Engineer: The target is a fluoroacetyl-CoA-specific thioesterase-like domain-containing protein from Vagococcus: MYEKEFLVMDTMTAKVMGSGDLPVLATPSLIAAVEETCRDFMKQRLSQEQTSVGVSISCQHLHPTGIGQSFVVKIIEKKFEKRKSEYIFEVADKRTKIAEGTHIRVIVNRQRFMKNLEN

The starting antibody Fv, numbered sequentially along each chain, is: VH: EVQLVESGGGVVQPGRSLRLSCAASGFTFSLRIMHWVRQAPGKGPEWVAVISHDNNDKHSADSVKGRFTISRDNSFNTLYLQMNSLGPEDTAVYYCARRSFSFSGGRVRNFLDFWGQGTLVTVSS VL: QSVLTQPPSVSGAPGQRVTISCTGSSSNIGAGESVHWYQQLPGRAPKLLIFDNNYRPSGVPDRFSGSKSGTSASLAITGLQTEDEAYYYCQSFDVSSSGGVFGGGTKVTVL

Modelled complex:
């Protein structure tokens, strides 16, 4: 089981990011925290020439979390198939579960991936 | 074994600055939220500052706002507290502390699960 | 001044039960915030004793227990032993503090 805790800063709010009007944790910031957690988990399993890139994410953001509070991303399930990894995640703050969903990442070679952008 | 070792304390005159360090080992430092907590002689602990995984996500208590800055260097597993404009009210033992959490029942609870031995800061003429 | 109020001292004979109160307000304990307890032996750093009101970390004897009701919390020590002589601090959370708020501490004396 892999988990990571995050603090909600004013720069992570919908108001500051422009994704909403209220000073609460923005869904994009929560999604970024989920991706970071999955990437950190994968990093332990990858060689220096490899990394993972996000392909898709599905997230239901159920409840708001305020500035100065924290939340934890928990990876509940992991499935690996070839170069693809799938994650089921749950996010909670001190009061309740605030989000849940799924995420898919693909393992790539760093140099080859960046080279293909040039073509 | 988890270790947190504070250093940099000493006797200073009012208005001066000090920088405290905390060397961490025995756990993955870059994944943990860290705190500075101080304890004045004969008093209970007082939270001073918190920092997340990098130097952009941090917050300080109102009593030290604008004067103290928490920071970290994850490549050297070290936590810092820069203390400026020190006054007699800042005299205390300063602890670095590791934040932990429990995730059950769809809720997260956080607390300080490990504290260093502390370093004494005395602000005196 | 501490945000949470604790008695400055309590005492008991070996084998007895002592309790330590921790009184907060509607902005912390009364808002449903969890209470944690720390033990500080003389000359030592605080050590986590109870978290989330009544949970014991591994290695903490079951003679230590916590409870919470309304705006207050309590730490109970049953079967008091001489090594329990220490300062005990409660901690909770308040919207005014990202790192929590603490009690002023209670000295437990074993007679």
């Amino acid at each position: 089981m892999y988990e990571k805790e995050f603090l909600v800063m004013d720069t992570m709010t919908a108001k500051v990011m422009g994704s909403g009007d209220l000073p609460v944790l923005a869904t994009p910031s929560l999604i970024a925290a989920v991706e970071e957690t999955c990437r950190d988990f994968m990093k332990q399993r990858l060689s220096q020439e490899q990394t993972s890139v996000g392909v898709s994410i599905s997230c239901q953001h159920l409840h708001p979390t305020g500035i100065g509070q924290s939340f934890v991303v928990k990876i509940i399930e992991k499935k690996f198939e070839k170069r693809k990894s799938e994650y089921i995640f749950e996010v909670a703050d001190k009061r309740t579960k605030i989000a849940e969903g799924t995420h898919i990442r693909v393992i790539v070679n760093r140099q080859r991936f960046m080279k293909n952008l040039e073509n | 074994e988890v270790q947190l070792v504070e250093s940099g304390g000493g006797v200073v005159q009012p208005g001066r600055s000090l920088r405290l360090s905390c060397a961490a080992s025995g756990f993955t430092f870059s994944l943990r939220i860290m705190h500075w907590v101080r304890q004045a002689p004969g008093k209970g602990p007082e939270w001073v500052a918190v920092i997340s995984h990098d130097n952009n996500d941090k917050h300080s208590a109102d009593s030290v706002k604008g004067r103290f800055t928490i920071s970290r260097d994850n490549s050297f597993n070290t936590l810092y507290l820069q203390m400026n404009s020190l006054g007699p009210e800042d005299t205390a033992v300063y602890y670095c502390a590791r934040r932990s959490f429990s995730f059950s029942g769809g809720r997260v609870r956080n607390f300080l699960d490990f504290w260093g031995q502390g370093t004494l800061v005395t602000v005196s003429s | 001044q501490s945000v949470l109020t604790q008695p400055p001292s309590v005492s008991g004979a070996p084998g007895q039960r002592v309790t330590i109160s921790c009184t907060g307000s509607s902005s912390n304990i009364g808002a449903g915030e969890s209470v944690h307890w720390y033990q500080q032996l003389p000359g030592r750093a605080p050590k986590l004793l109870i978290f989330d009101n009544n949970y014991r970390p591994s290695g903490v004897p079951d003679r230590f227990s916590g409870s919470k009701s309304g705006t207050s919390a309590s730490l109970a020590i049953t079967g008091l032993q001489t090594e329990d002589e220490a300062y005990y601090y409660c901690q909770s959370f308040d919207v005014s503090s990202s790192g929590g708020v603490f009690g002023g501490g209670t000295k437990v004396t074993v007679l």

Analyst: All structures and binding outcomes here are predicted from models of the complex, not measured.

Engineer: The first candidate has leucine in place of heavy-chain Phe103 and glutamine in place of heavy-chain Val108. Phe103 lies against target Glu3, Val72, Lys74, Glu90 and Ala92, while Val108 touches target Val72, Ala92 and Asp93 and pairs with the Asp93 backbone. Should we expect worse binding than with the starting sequence?

Analyst: Yes, far worse in the prediction, so the start remains the parent sequence. No reliable bound arrangement emerges. A smaller side chain and a polar one may cover target Val72 and Ala92 poorly, but their effects can't be separated.

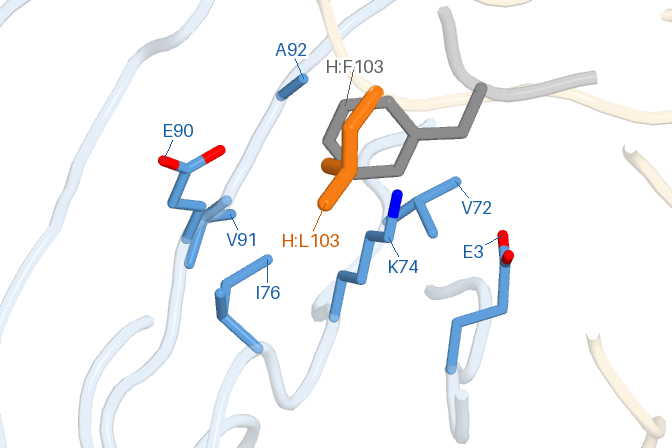
Leucine in place of heavy-chain Phe103, with the old side chain gray, the new one orange, and target residues including Val72, Lys74 and Ala92 blue. The close-ups each come from a single predicted structure, whose polar contacts are dashed; the discussion ignores those that don't recur across predictions.

Engineer: Take tryptophan in place of heavy-chain Phe103 alone, over that same patch. Is it a stronger or weaker predicted binder than the parent sequence?

Analyst: Stronger, as modelled, and it becomes the parent sequence. Trp103 rests on target Val72, Lys74, Glu90 and Ala92, and reaches Val91 while giving up the packing against Glu3. The broader ring probably covers more of these strands, including the nonpolar stems of the charged side chains.

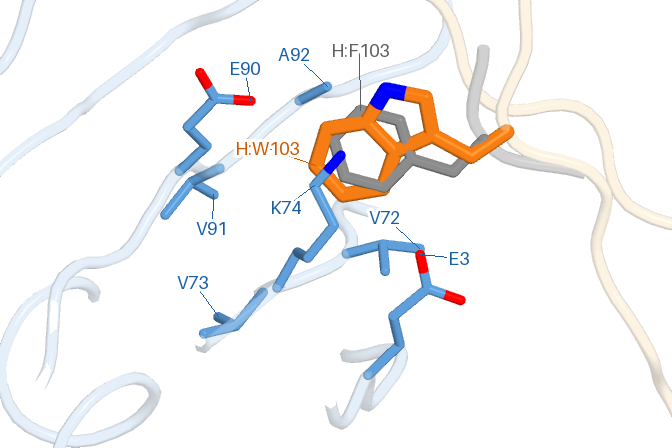
Tryptophan in place of heavy-chain Phe103, beside target Val72, Lys74, Glu90, Val91 and Ala92.

Engineer: Next are leucine in place of heavy-chain Arg107, which touches target Lys94 and Arg95, and phenylalanine in place of heavy-chain Val108, which sits on target Val72 and Ala92 and pairs with the Asp93 backbone. Keep or toss?

Analyst: Toss; predicted binding worsens greatly, and the antibody has no dependable placement. Phenylalanine may be too bulky for the valine's space, or leucine may suit the polar target loop poorly. Either or both could be responsible.

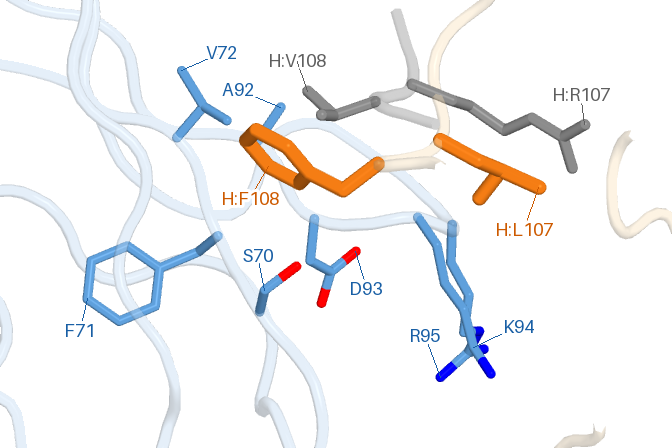
Leucine in place of heavy-chain Arg107 and phenylalanine in place of heavy-chain Val108, overlaid on the earlier pose near target Val72, Ala92, Lys94 and Arg95.

Engineer: Consider glutamine in place of heavy-chain Arg99 and leucine in place of heavy-chain Asn110. Arg99 forms a salt bridge with target Glu5 and a hydrogen bond with target Ser70, residues that Asn110 only grazes. Should this bind worse than the parent sequence?

Analyst: No, it is predicted to bind better, and both replacements carry forward. Gln99 keeps the bond to target Ser70 without the salt bridge, and Leu110 settles against target Ser70 and Lys94. Heavy-chain Leu31 now meets target Lys4, while heavy-chain Ile33 gains a backbone hydrogen bond with target Glu5 and contact with Phe6. Heavy-chain His53 loses its bond to the target Glu5 backbone, and heavy-chain Trp103 leaves target Val91. The added packing plausibly outweighs the losses, though neither replacement earns the credit alone.

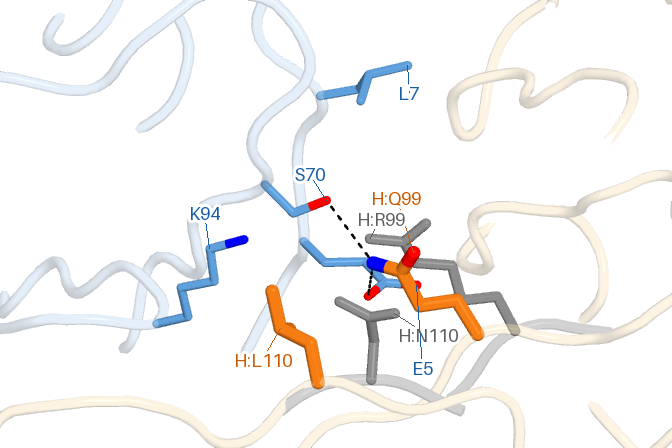
Glutamine in place of heavy-chain Arg99 and leucine in place of heavy-chain Asn110, with target Glu5, Leu7, Ser70 and Lys94.

Engineer: What about leucine in place of heavy-chain Trp103 with tyrosine in place of light-chain Glu33? Trp103 covers its patch and now hydrogen-bonds to target Glu3, while Glu33 forms salt bridges with target Lys94 and Arg95. Stronger or weaker?

Analyst: Much weaker by prediction, so the parent sequence stays. There is no trustworthy complex to read contacts from. Losing the broad ring and the complementary charge could each hurt.

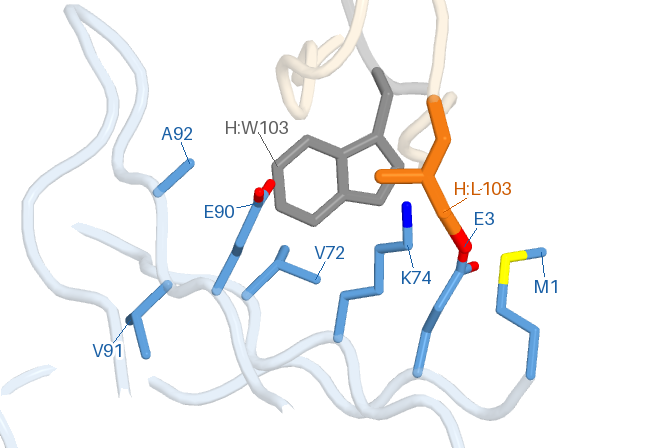
Leucine in place of heavy-chain Trp103, near target Glu3, Val72, Lys74, Glu90 and Ala92.

Engineer: Another candidate has asparagine in place of that same heavy-chain Trp103 and tryptophan in place of heavy-chain Arg107. The arginine lies along target Lys94, Arg95 and Thr96 and bonds to the Lys94 backbone. Keep or toss, binding-wise?

Analyst: Toss; computed binding falls sharply, with no settled way of docking. Small, polar asparagine probably can't stand in for the ring, although tryptophan at heavy-chain 107 may also disturb the fit against the target loop.

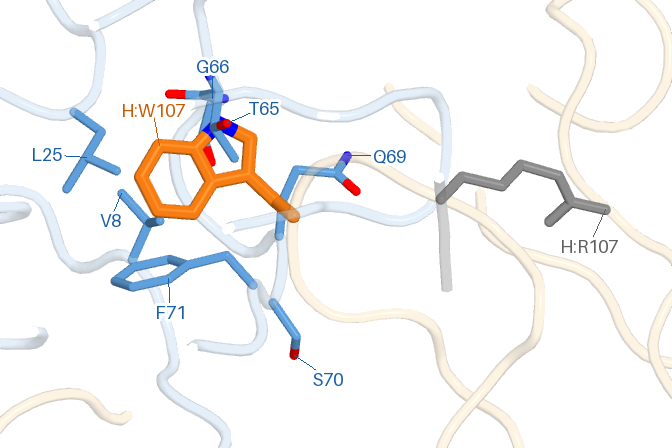
Tryptophan in place of heavy-chain Arg107, overlaid on the earlier pose, with target residues including Gln69, Ser70 and Phe71.

Engineer: Now asparagine in place of heavy-chain Asp57, which touches target Met9, and tyrosine in place of light-chain Phe93, which touches target Gln69. Is binding expected to be worse than the parent sequence's?

Analyst: No, it is expected to be better, and both join the parent sequence. Asn57 still contacts target Met9, and Tyr93 hydrogen-bonds to target Gln69. The added hydroxyl offers that amide a partner, and a neutral residue may sit more comfortably beside methionine, but their shares of the gain are unknown.

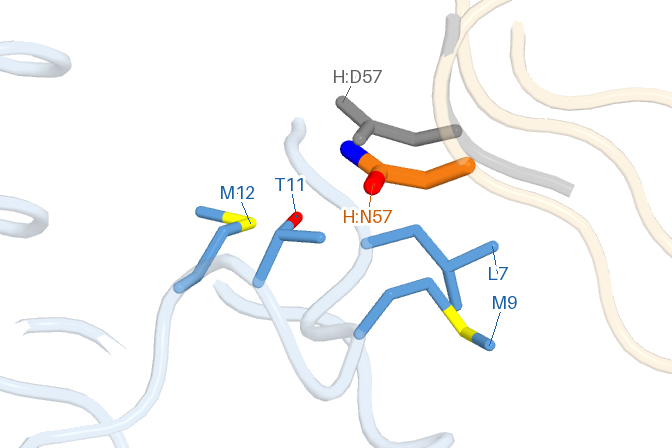
Asparagine in place of heavy-chain Asp57, with target Leu7, Met9, Thr11 and Met12.

Engineer: Suppose the only change is leucine in place of light-chain Glu33, the salt-bridge partner of target Lys94 and Arg95. Is that stronger or weaker?

Analyst: Far weaker in the model, so glutamate stays. Leu33 merely brushes target Lys94, and the salt bridges vanish. Other contacts shift: heavy-chain Arg107 loses its bond to the target Lys94 backbone and heavy-chain Leu31 leaves target Lys4, while light-chain Tyr93 meets target Lys94 and heavy-chain Asn57 bonds to the target Leu7 backbone. This basic loop apparently needs a negative partner, which also fits the earlier candidate with tyrosine here.

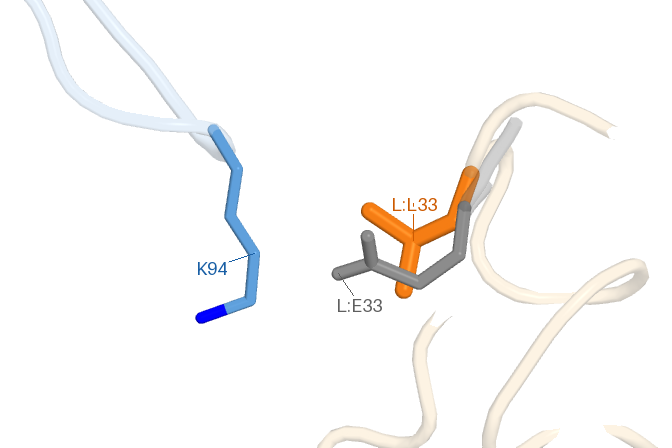
Leucine in place of light-chain Glu33 near target Lys94, with the old binder overlaid on the new pose.

Engineer: Alanine in place of heavy-chain Arg32, which only skims target Glu5: keep or toss?

Analyst: Either. Predicted binding is essentially unaffected, and the parent sequence stands. Ala32 is just as marginal to target Glu5, suggesting that the arginine's charge contributes little.

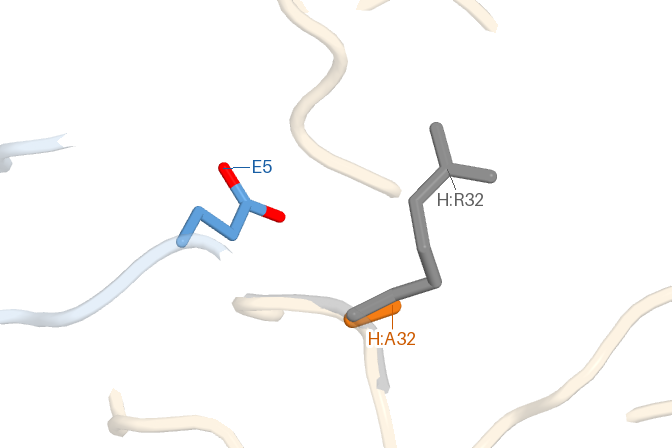
Alanine in place of heavy-chain Arg32, with target Glu5.

Engineer: Take glutamate in place of heavy-chain Gln99 and serine in place of heavy-chain Gly105. Gln99 currently hydrogen-bonds to target Glu5 and Ser70, and Gly105 has no consistent contact. Should this bind worse?

Analyst: Yes, it is predicted worse than the parent sequence and is dropped. Glu99 keeps the bond to target Ser70 but puts a negative charge against target Glu5, and Ser105 finds no lasting partner. Heavy-chain Ile33 loses its backbone bond with target Glu5, and heavy-chain His59 leaves target Met9, though heavy-chain Asn57 meets target Leu7. Repulsion is the likeliest cause, but losing glycine's flexibility could contribute.

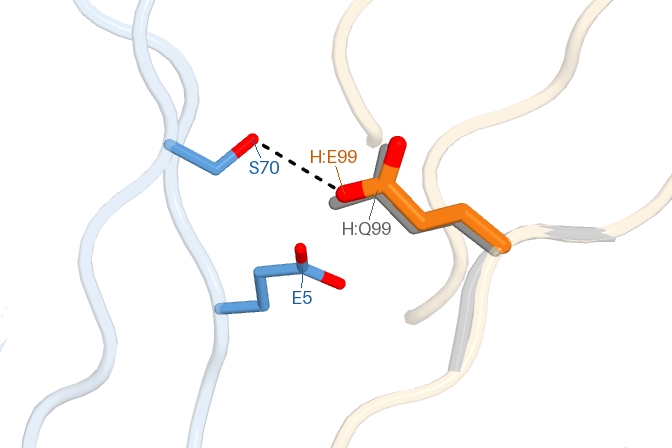
Glutamate in place of heavy-chain Gln99, with target Glu5 and Ser70.

Engineer: How about asparagine in place of heavy-chain Gly106, whose backbone hydrogen-bonds to that of target Lys97? Stronger or weaker?

Analyst: Neither; it is modelled about on par, so glycine stays. The bond persists, presumably because it needs no particular side chain. Heavy-chain Asn57 gains a hydrogen bond to target Thr11, while heavy-chain Arg107 loses its bond to the target Lys94 backbone.

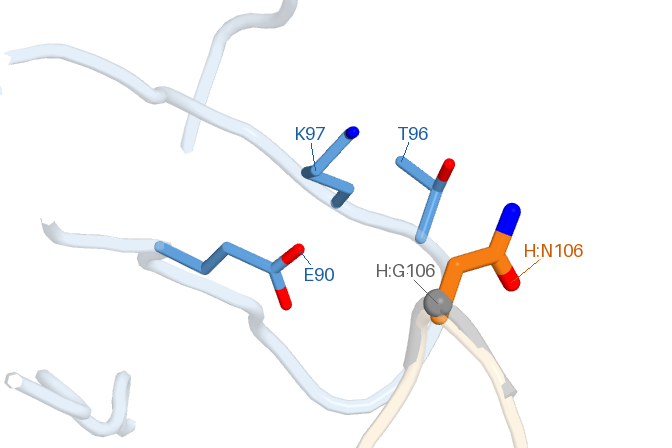
Asparagine in place of heavy-chain Gly106, with target Glu90, Thr96 and Lys97.

Engineer: Serine in place of light-chain Gly100, which has no regular contact with the target: keep or toss?

Analyst: Either, since computed binding is about the same, and the parent sequence is retained. Serine doesn't engage the target either, which probably explains the tolerance.

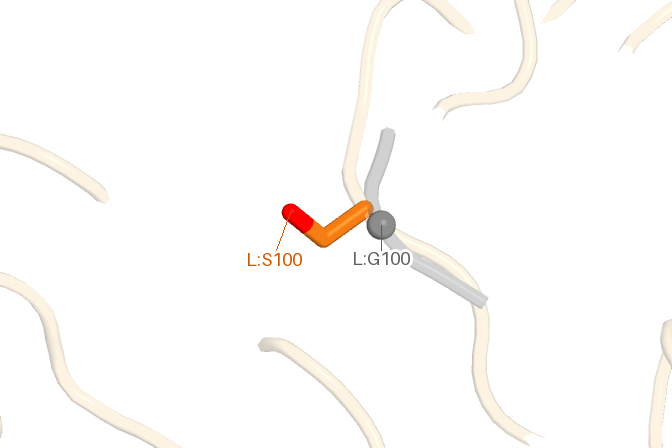
Serine in place of light-chain Gly100, with no target residue near enough to draw.

Engineer: Here are phenylalanine in place of heavy-chain His53 and methionine in place of heavy-chain Phe101. His53 touches target Lys4 and Phe6 and hydrogen-bonds to Glu36; Phe101 lies across target Glu3, Glu5 and Val72. Should we expect worse binding?

Analyst: Yes, the prediction is far worse, so neither carries forward. The model finds no convincing complex. Phenylalanine can't supply histidine's hydrogen bond, and flexible methionine lacks a flat ring, so either change might loosen the fit.

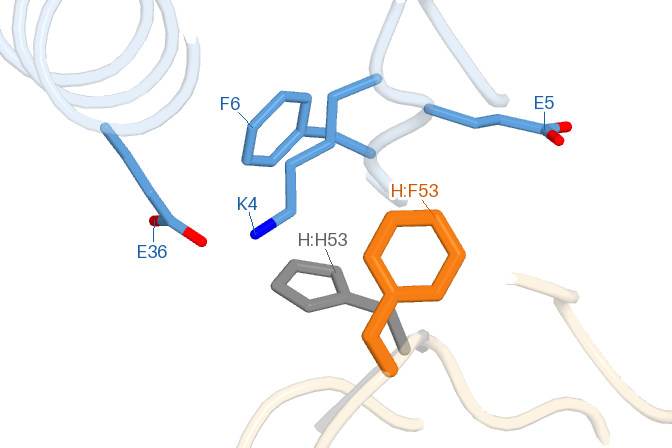
Phenylalanine in place of heavy-chain His53, with target Lys4, Glu5, Phe6 and Glu36.

Engineer: And histidine in place of heavy-chain Arg32, at the fringe of target Glu5, with alanine in place of heavy-chain Phe101, over target Glu3, Glu5 and Val72? Stronger or weaker?

Analyst: Weaker, as predicted by the model, and the parent sequence holds. His32 stays peripheral, and Ala101 hardly reaches target Glu5 and Val72. Heavy-chain Leu31 and His53 gain bonds to the target Glu5 backbone, but heavy-chain Gln99 loses its bond to that residue and heavy-chain Leu110 leaves target Lys94. Since heavy-chain 32 tolerates alanine, the missing ring is the likelier cause, though it isn't isolated.

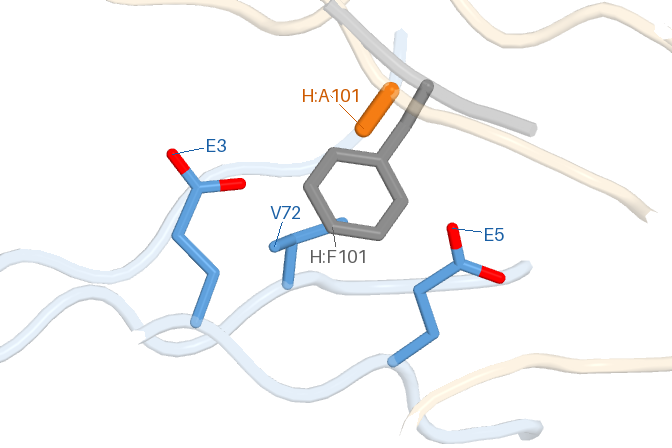
Alanine in place of heavy-chain Phe101, with target Glu3, Glu5 and Val72.

Engineer: Tyrosine in place of heavy-chain Lys58, which just grazes target Met9: keep or toss?

Analyst: Either. Expected binding hardly moves, so lysine stays. Tyr58 also only grazes target Met9, probably too lightly to matter. Heavy-chain Asn57 gains a hydrogen bond to target Thr11 without evident benefit.

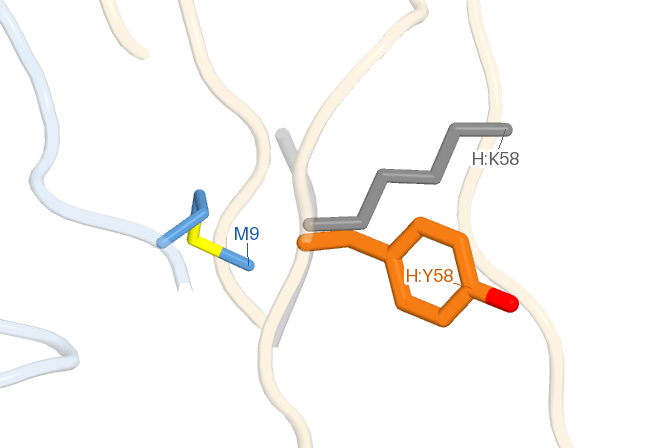
Tyrosine in place of heavy-chain Lys58, with target Met9.

Engineer: Which sequence comes out best overall?

Analyst: The one carrying heavy-chain Asn57, Gln99, Trp103 and Leu110 with light-chain Tyr93. It is predicted to bind far better than the start, with a confidently modelled interface: VH: EVQLVESGGGVVQPGRSLRLSCAASGFTFSLRIMHWVRQAPGKGPEWVAVISHDNNNKHSADSVKGRFTISRDNSFNTLYLQMNSLGPEDTAVYYCARQSFSWSGGRVRLFLDFWGQGTLVTVSS VL: QSVLTQPPSVSGAPGQRVTISCTGSSSNIGAGESVHWYQQLPGRAPKLLIFDNNYRPSGVPDRFSGSKSGTSASLAITGLQTEDEAYYYCQSYDVSSSGGVFGGGTKVTVL

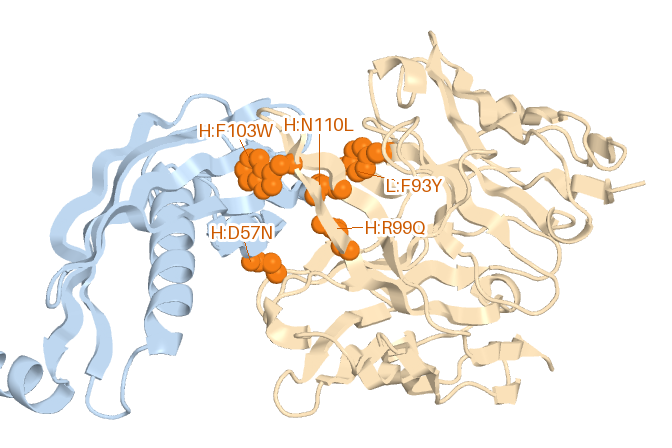
The whole final complex, with the target pale blue, the binder pale orange and side chains that differ from the start as orange spheres.

Engineer: What does this target want from a binder?

Analyst: The predictions favor broad rings over its strands: tryptophan at heavy-chain 103, covering target Val72, Lys74, Glu90 and Ala92, and probably phenylalanine at heavy-chain 101, with compact heavy-chain Val108 nearby. They strongly favor a negative charge at light-chain 33, facing target Lys94 and Arg95.

Evidence from paired replacements supports neutral amides at heavy-chain 57 and 99, leucine at heavy-chain 110 and a hydrogen-bonding tyrosine at light-chain 93. It also suggests preserving the polar contacts of heavy-chain His53 and Arg107. Heavy-chain 32, 58 and 106 and light-chain 100 tolerate their single replacements without gain.

For predicted binding, avoid shrinking the rings, removing the acid beside the basic loop or placing a negative charge against target Glu5, and be wary of bulky or polar residues at heavy-chain 108.